Student: Which surface does this antibody Fv cover on its target, a bacterial carrier domain-containing protein?

The target is: MTRDRIFNIIVQNTCVVIPELEGHSFVETDRLADLGANSMDRAEIVMMTLESLSLKIPLIELVSAKNIGKLADLLHEKHQST

The starting Fv is: VH: QVQLVQSGAEVKKPGASVKVSCKASGYTFTDHIMHWVRQAPGQGLEWVGWISLKFGITFYAQKFRGRVTMTRDTSISTAYMELSRLRSDDTAVYYCARFVNIGGYSFIDYWGRGTLVTVSS VL: QAVLTQPPSVSGAPGQRVTISCTGSSSNMGDDNDVHWYQQLPGTAPKLLIYGNNNRPSGVPDRFSGSKSGTSASLAITGLQAEDEADYYCQSSPSIWFYLVFGGGTQLTVL

This is the structural model for those sequences.
Amino acid sequence: MTRDRIFNIIVQNTCVVIPELEGHSFVETDRLADLGANSMDRAEIVMMTLESLSLKIPLIELVSAKNIGKLADLLHEKHQST
Amino acid sequence: QVQLVQSGAEVKKPGASVKVSCKASGYTFTDHIMHWVRQAPGQGLEWVGWISLKFGITFYAQKFRGRVTMTRDTSISTAYMELSRLRSDDTAVYYCARFVNIGGYSFIDYWGRGTLVTVSS
Amino acid sequence: QAVLTQPPSVSGAPGQRVTISCTGSSSNMGDDNDVHWYQQLPGTAPKLLIYGNNNRPSGVPDRFSGSKSGTSASLAITGLQAEDEADYYCQSSPSIWFYLVFGGGTQLTVL
């Protein structure tokens, strides 16, 4: 699964949890908190994305991802090593 | 007002399963994550996991992964926790607990009364 | 599971001040982690006492207060009353905001 496909999955799940973001032009540097995601929204988006990727990784490994671009990079790296 | 009404006490044998229910009222059920927390007799609070009531997404503590299943039925505003392959050290009171985001903080603001599950041979 | 450190018990006389400490690590009680406090009266479910380090919800007397500095938090109870005899738990929201970390609990005895 390509990194760009993972980025699009993150975007799709973000729009499921926060429908007001449909039509937003997502960029690599977008941060979920700045887009209006509270802590519950962020938990839901990340867990939904891990399910979509069939990943079972320690969540502490995701803390360093400060924007959706870095989250996609990190998830791509983890997905490739399985 | 906010209410979390849990199912009644259960007595189970080792190896069995138990399903505890938590019916919510007085608020919009699907706006929240529901946590499950247990307390063995004379012991502290132990987090079991959570479920997103809107999306059904779950996350379990590693200790319970493979034995716990959390579900919900949004049509009756009820959350469920099922624990399988019970053993005596699963004897505890099991609480459902509403998670909220208020003023930029996220915390439990309301607890169910608990469901005692006793596992004995 | 990680457990925050609380003293197992504290005691005080009516009218006195007591404090209950709660200590963690930078990963579960750092600058980005808030601390919440719950009171559990004997035979009852826990009840929210303090949220977001120092906020009192409606109905909690102002003799209860919370604070946090570094990786340590404190619950203070002034004007101690007999009905304050309970177990007290701290709980943090760690930097991996997907799970709850509880303290081991503190049994408060009013002498």

Tutor: A mostly helical one, where nonpolar target residues such as Met40, Ala43, Val46, Met47 and Leu59 lie alongside polar Asn38, Ser39 and Glu44. Numbering runs sequentially along each chain. All structures and binding effects here are computed rather than measured.

Student: VL Trp97 in CDR-L3 rests against target Val46. What does Trp97→Leu do?

Tutor: It is expected to help, and this design becomes the current lead. Leucine meets target Leu59 and Val63, while the VL Ser95 backbone gains a hydrogen bond to target Arg42. A smaller nonpolar side chain may let the loop settle more comfortably.

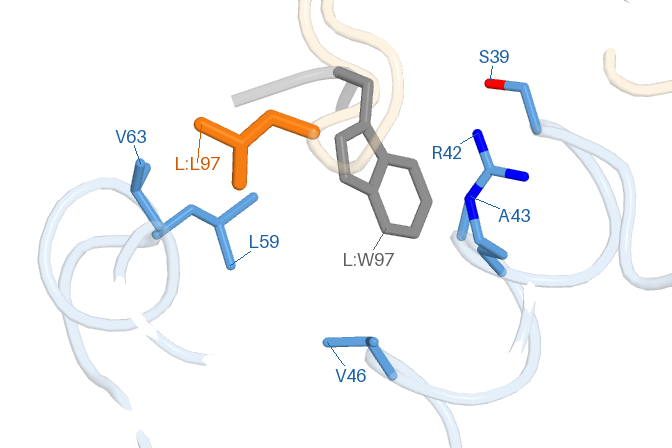
VL Trp97→Leu, with the old side chain gray, the new one orange, and target residues including Val46, Leu59 and Val63 blue. In every panel, a dashed line is a polar contact in that particular model; a bond that most other predictions lack is treated as absent in the text.

Student: VH Phe55 in CDR-H2 touches target Val16, Val17, Glu44 and Met48. How does Phe55→Gln fare?

Tutor: That swap is expected to hurt badly. No reliable pose emerges, so the new contacts are unknown, but a polar amide is probably a poor cover for this largely greasy patch.

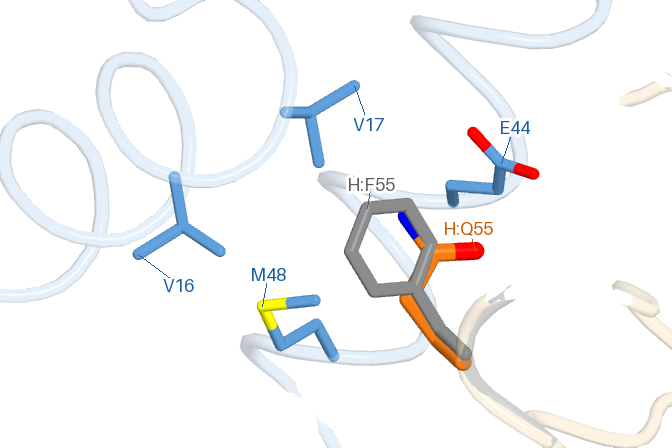
VH Phe55→Gln, overlaid on the earlier design's pose, with target Val16, Val17, Glu44 and Met48.

Student: And VH Phe55→Asn, replacing the same ring on that patch?

Tutor: It too is expected to hurt greatly, and the Fv's placement is uncertain. Asparagine is polar and shorter still, so it presumably leaves the valines and methionine poorly covered.

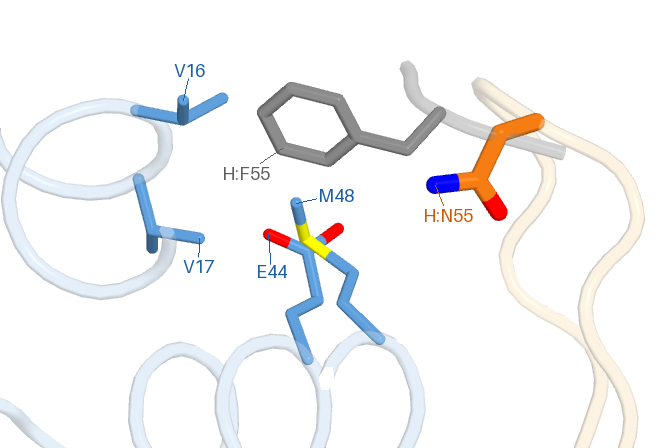
VH Phe55→Asn beside target Val16, Val17, Glu44 and Met48.

Student: VL Ser95 in CDR-L3 has that backbone hydrogen bond to target Arg42. What about Ser95→Met?

Tutor: Little change is expected, and serine stays. Methionine finds no lasting contact with the target, which suggests the backbone bond matters little.

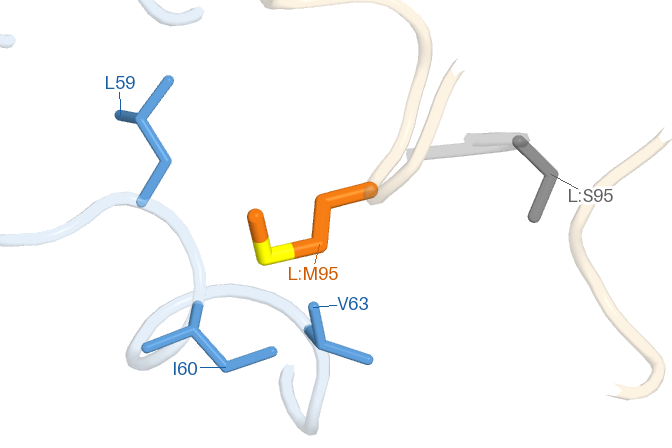
VL Ser95→Met, with the old binder overlaid on the new pose, and target Leu59, Ile60 and Val63.

Student: VH Ser52 in CDR-H2 sits against target Glu44 and hydrogen-bonds to it. What happens with Ser52→Asn?

Tutor: Expect it to hurt severely. There is no dependable pose to inspect. Asparagine can also donate hydrogen bonds, so the trouble may be its greater size or different geometry.

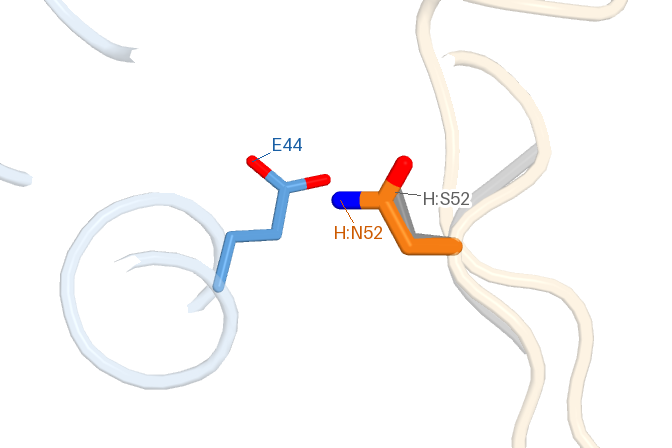
VH Ser52→Asn, overlaid on the earlier design's pose, with target Glu44.

Student: Back at VH Phe55, on the patch around target Val16 and Met48, what does Phe55→Tyr give?

Tutor: A design in which the swap is expected to hurt a great deal. Its binding position is unresolved. Tyrosine adds only a hydroxyl, so the site may lack either room or a partner for that group.

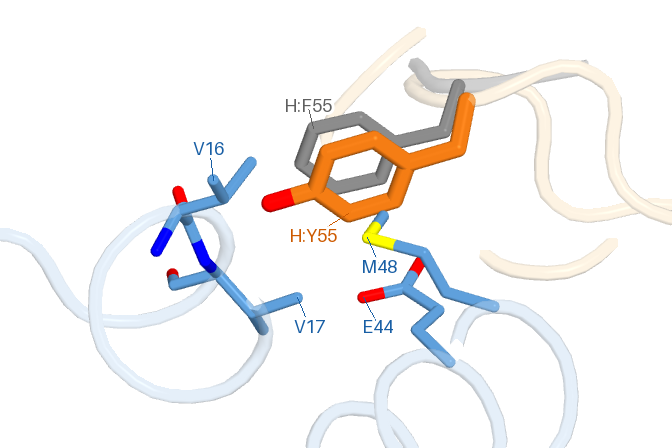
VH Phe55→Tyr, superimposed on the earlier pose, with target Val16, Val17, Glu44 and Met48.

Student: VL Ile96 in CDR-L3 only grazes target Arg42, Val63 and Ala65. How about Ile96→Thr?

Tutor: The prediction is about level, so isoleucine remains. Threonine lies against target Val63, and VL Tyr99 picks up target Leu59. Such a lightly engaged position seems able to tolerate a smaller, more polar residue.

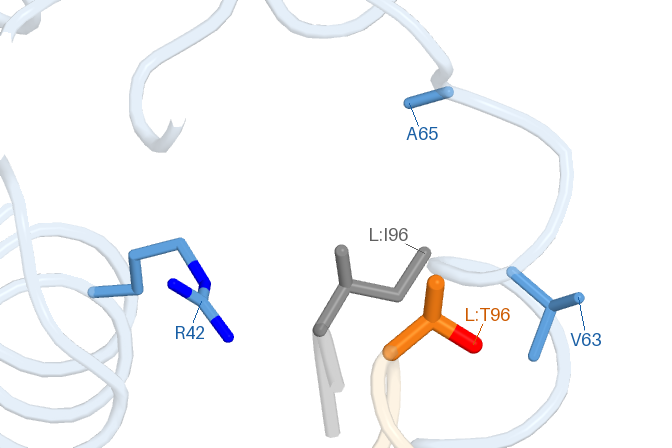
VL Ile96→Thr with target Arg42, Val63 and Ala65.

Student: VL Phe98, in the same loop, contacts target Ala43, Val46, Met47 and Leu59. What follows from Phe98→Arg?

Tutor: Arginine is expected to hurt heavily. The complex has no trustworthy arrangement, but pressing a charge against four nonpolar residues would plausibly be costly.

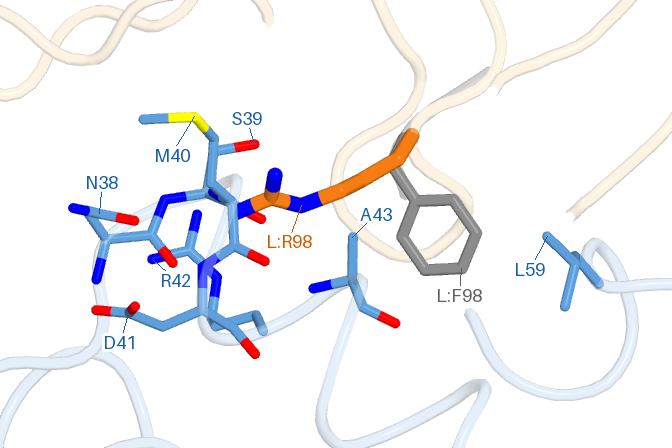
VL Phe98→Arg, overlaid on the earlier pose, with target residues including Met40, Arg42, Ala43 and Leu59.

Student: What if VL Ser95, with its backbone bond to target Arg42, takes the swap Ser95→Tyr?

Tutor: It is expected to make no real difference, and the current lead stands. Tyrosine keeps that bond, hydrogen-bonds to the backbone of target Ala33, and leans on Ala33, Arg42 and Lys66. VL Ile96 gains target Val46, while VL Phe98 loses target Ala43. The added contacts bring no evident benefit, and the structure does not settle why.

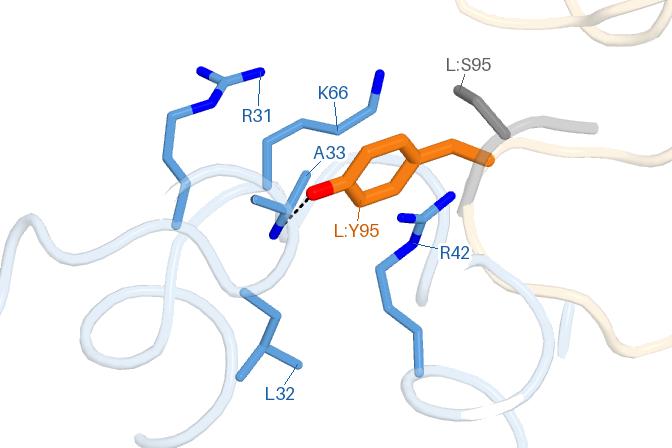
VL Ser95→Tyr with target residues including Ala33, Arg42 and Lys66.

Student: VH Phe55 covers target Val16, Val17, Glu44 and Met48. Where does Phe55→Val land?

Tutor: It is expected to hurt sharply, and no pose can be trusted. Valine is nonpolar but probably too short to span the patch, which suggests that shape matters here as well as greasiness.

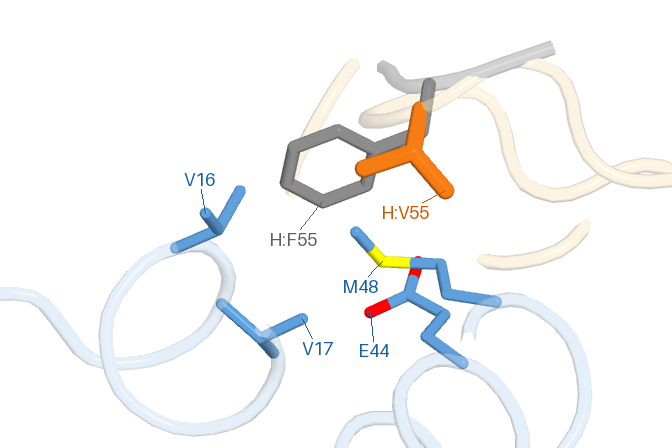
VH Phe55→Val with target Val16, Val17, Glu44 and Met48.

Student: VH Ile33 in CDR-H1 touches target Met40. What does Ile33→Trp do?

Tutor: This swap is expected to help, and it joins VL Leu97 in the current lead. Tryptophan spans target Met40, Ala43 and Glu44 and hydrogen-bonds to Glu44. Its broad ring with an NH donor probably suits a spot where nonpolar surface borders a carboxylate. Elsewhere, VH Ile57 gains target Glu44, VL Phe98 trades target Val46 and Leu59 for Ser39, and VL Ser95 loses its bond to target Arg42.

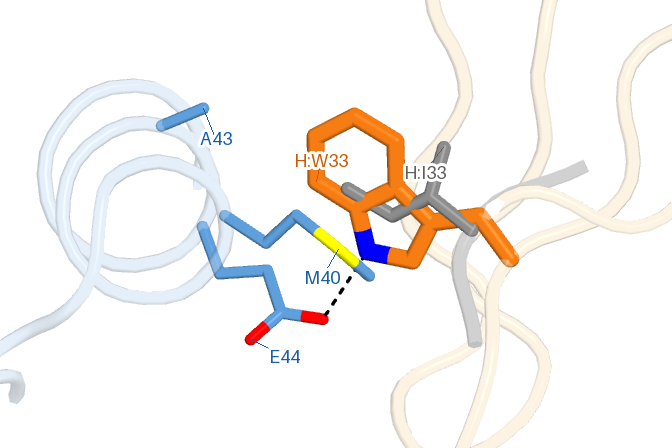
VH Ile33→Trp with target Met40, Ala43 and Glu44.

Student: VL Phe98 now lies against target Ser39 and Ala43. How does Phe98→Leu turn out?

Tutor: Leucine is expected to help greatly and is carried into the current lead. It keeps both contacts and adds target Met40. VL Ile96 gains target Arg42 and Leu62, VL Leu97 also reaches Leu62, and VH Ile57 loses target Glu44. A compact side chain that stays nonpolar may let the whole loop sit closer.

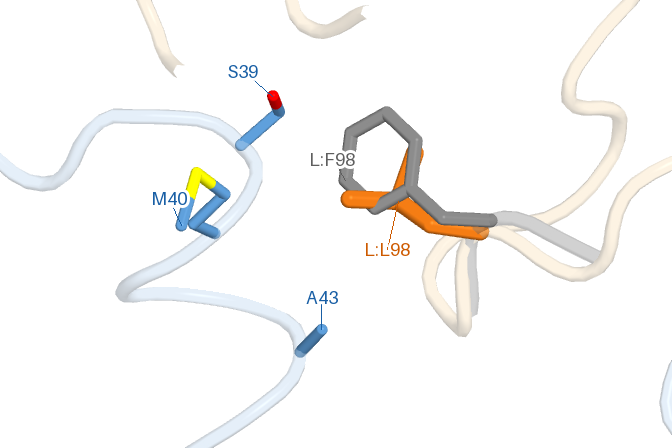
VL Phe98→Leu with target Ser39, Met40 and Ala43.

Student: VH Asn101 in CDR-H3 rests on target Asn38. What about Asn101→Gly?

Tutor: That is expected to hurt, so asparagine stays. Glycine only brushes target Met40, though VL Leu97 gains target Ala43. Losing the contact with target Asn38, or loosening the loop, could explain the cost.

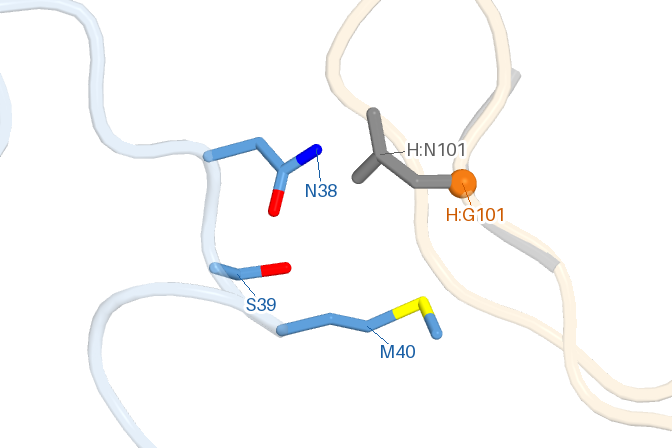
VH Asn101→Gly with target Asn38, Ser39 and Met40.

Student: VH Trp33 touches target Met40, Ala43 and Glu44, with a hydrogen bond to the glutamate. What comes of Trp33→Phe?

Tutor: The swap is expected to hurt, and tryptophan is kept. Phenylalanine touches the same three residues but lacks the hydrogen bond, so that bond probably accounts for part of tryptophan's advantage.

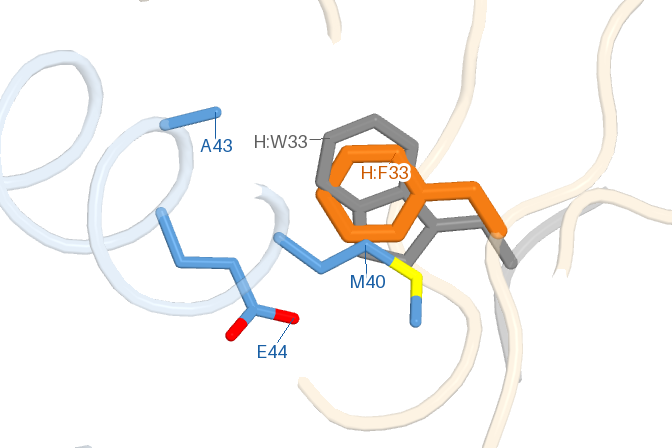
VH Trp33→Phe with target Met40, Ala43 and Glu44.

Student: VH Ser52 still hydrogen-bonds to target Glu44. How does Ser52→Arg do?

Tutor: It is expected to hurt badly, leaving the Fv without a clear placement. A positive charge beside a glutamate sounds attractive, but arginine is probably too bulky for the space serine occupies.

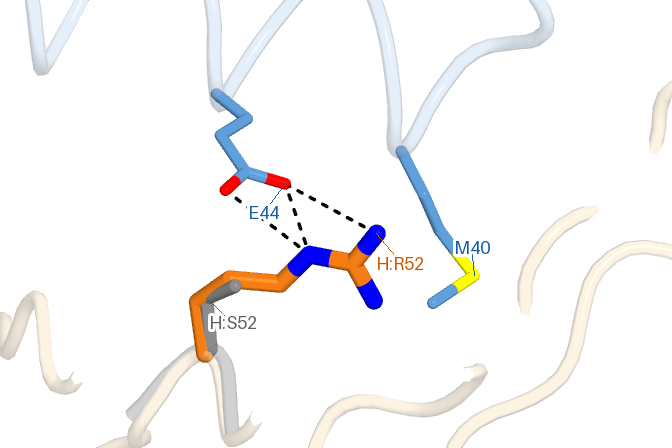
VH Ser52→Arg with target Met40 and Glu44.

Student: And VH Ser52→Lys, at that same contact with target Glu44?

Tutor: Lysine is also expected to hurt severely, and its contacts cannot be assigned reliably. Asparagine, arginine and lysine are all larger than serine, which points to a tight space.

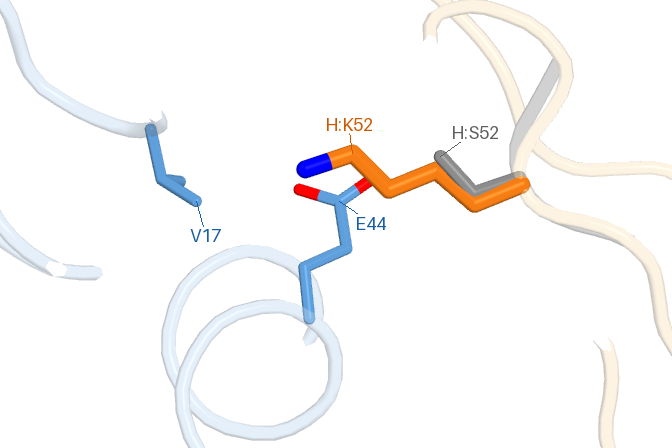
VH Ser52→Lys, overlaid on the earlier pose, with target Val17 and Glu44.

Student: Which design comes out best overall?

Tutor: The one with VH Ile33→Trp + VL Trp97→Leu + VL Phe98→Leu. Together these swaps are expected to help greatly relative to the start, and the interface is predicted with confidence.

Its sequence is: VH: QVQLVQSGAEVKKPGASVKVSCKASGYTFTDHWMHWVRQAPGQGLEWVGWISLKFGITFYAQKFRGRVTMTRDTSISTAYMELSRLRSDDTAVYYCARFVNIGGYSFIDYWGRGTLVTVSS VL: QAVLTQPPSVSGAPGQRVTISCTGSSSNMGDDNDVHWYQQLPGTAPKLLIYGNNNRPSGVPDRFSGSKSGTSASLAITGLQAEDEADYYCQSSPSILLYLVFGGGTQLTVL

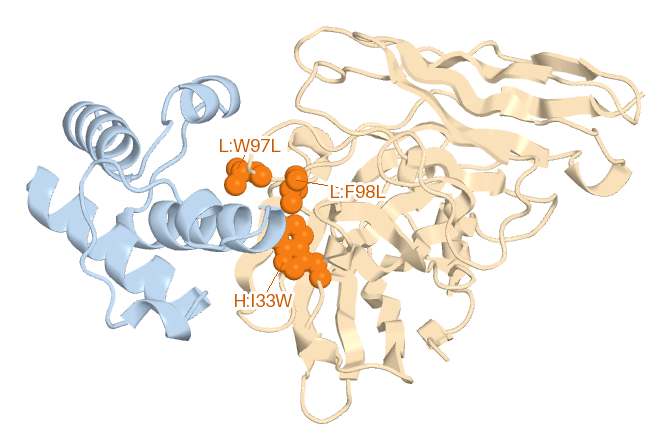
The whole final complex, with the target pale blue, the Fv pale orange, and side chains that differ from the start as orange spheres.

Student: So what does this target want from a binder?

Tutor: The predictions favor close nonpolar cover of its helical face, plus well-placed hydrogen bonds to target Glu44 from a small serine at VH 52 and a broad tryptophan at VH 33. They favor phenylalanine at VH 55 over target Val16, Val17 and Met48, and leucines instead of aromatic rings at VL 97 and 98. VH Asn101 is better kept against target Asn38 than trimmed to glycine.

VH Trp50, Ile57 and Phe59 cover target Met47, VH Phe99 meets target Met40, and VH Ser106 hydrogen-bonds to target Ser39, though no swap tests these positions. VL 95 and 96 appear tolerant of the swaps tried. The predictions argue most strongly against larger residues at VH 52, polar or smaller ones at VH 55, and arginine at VL 98.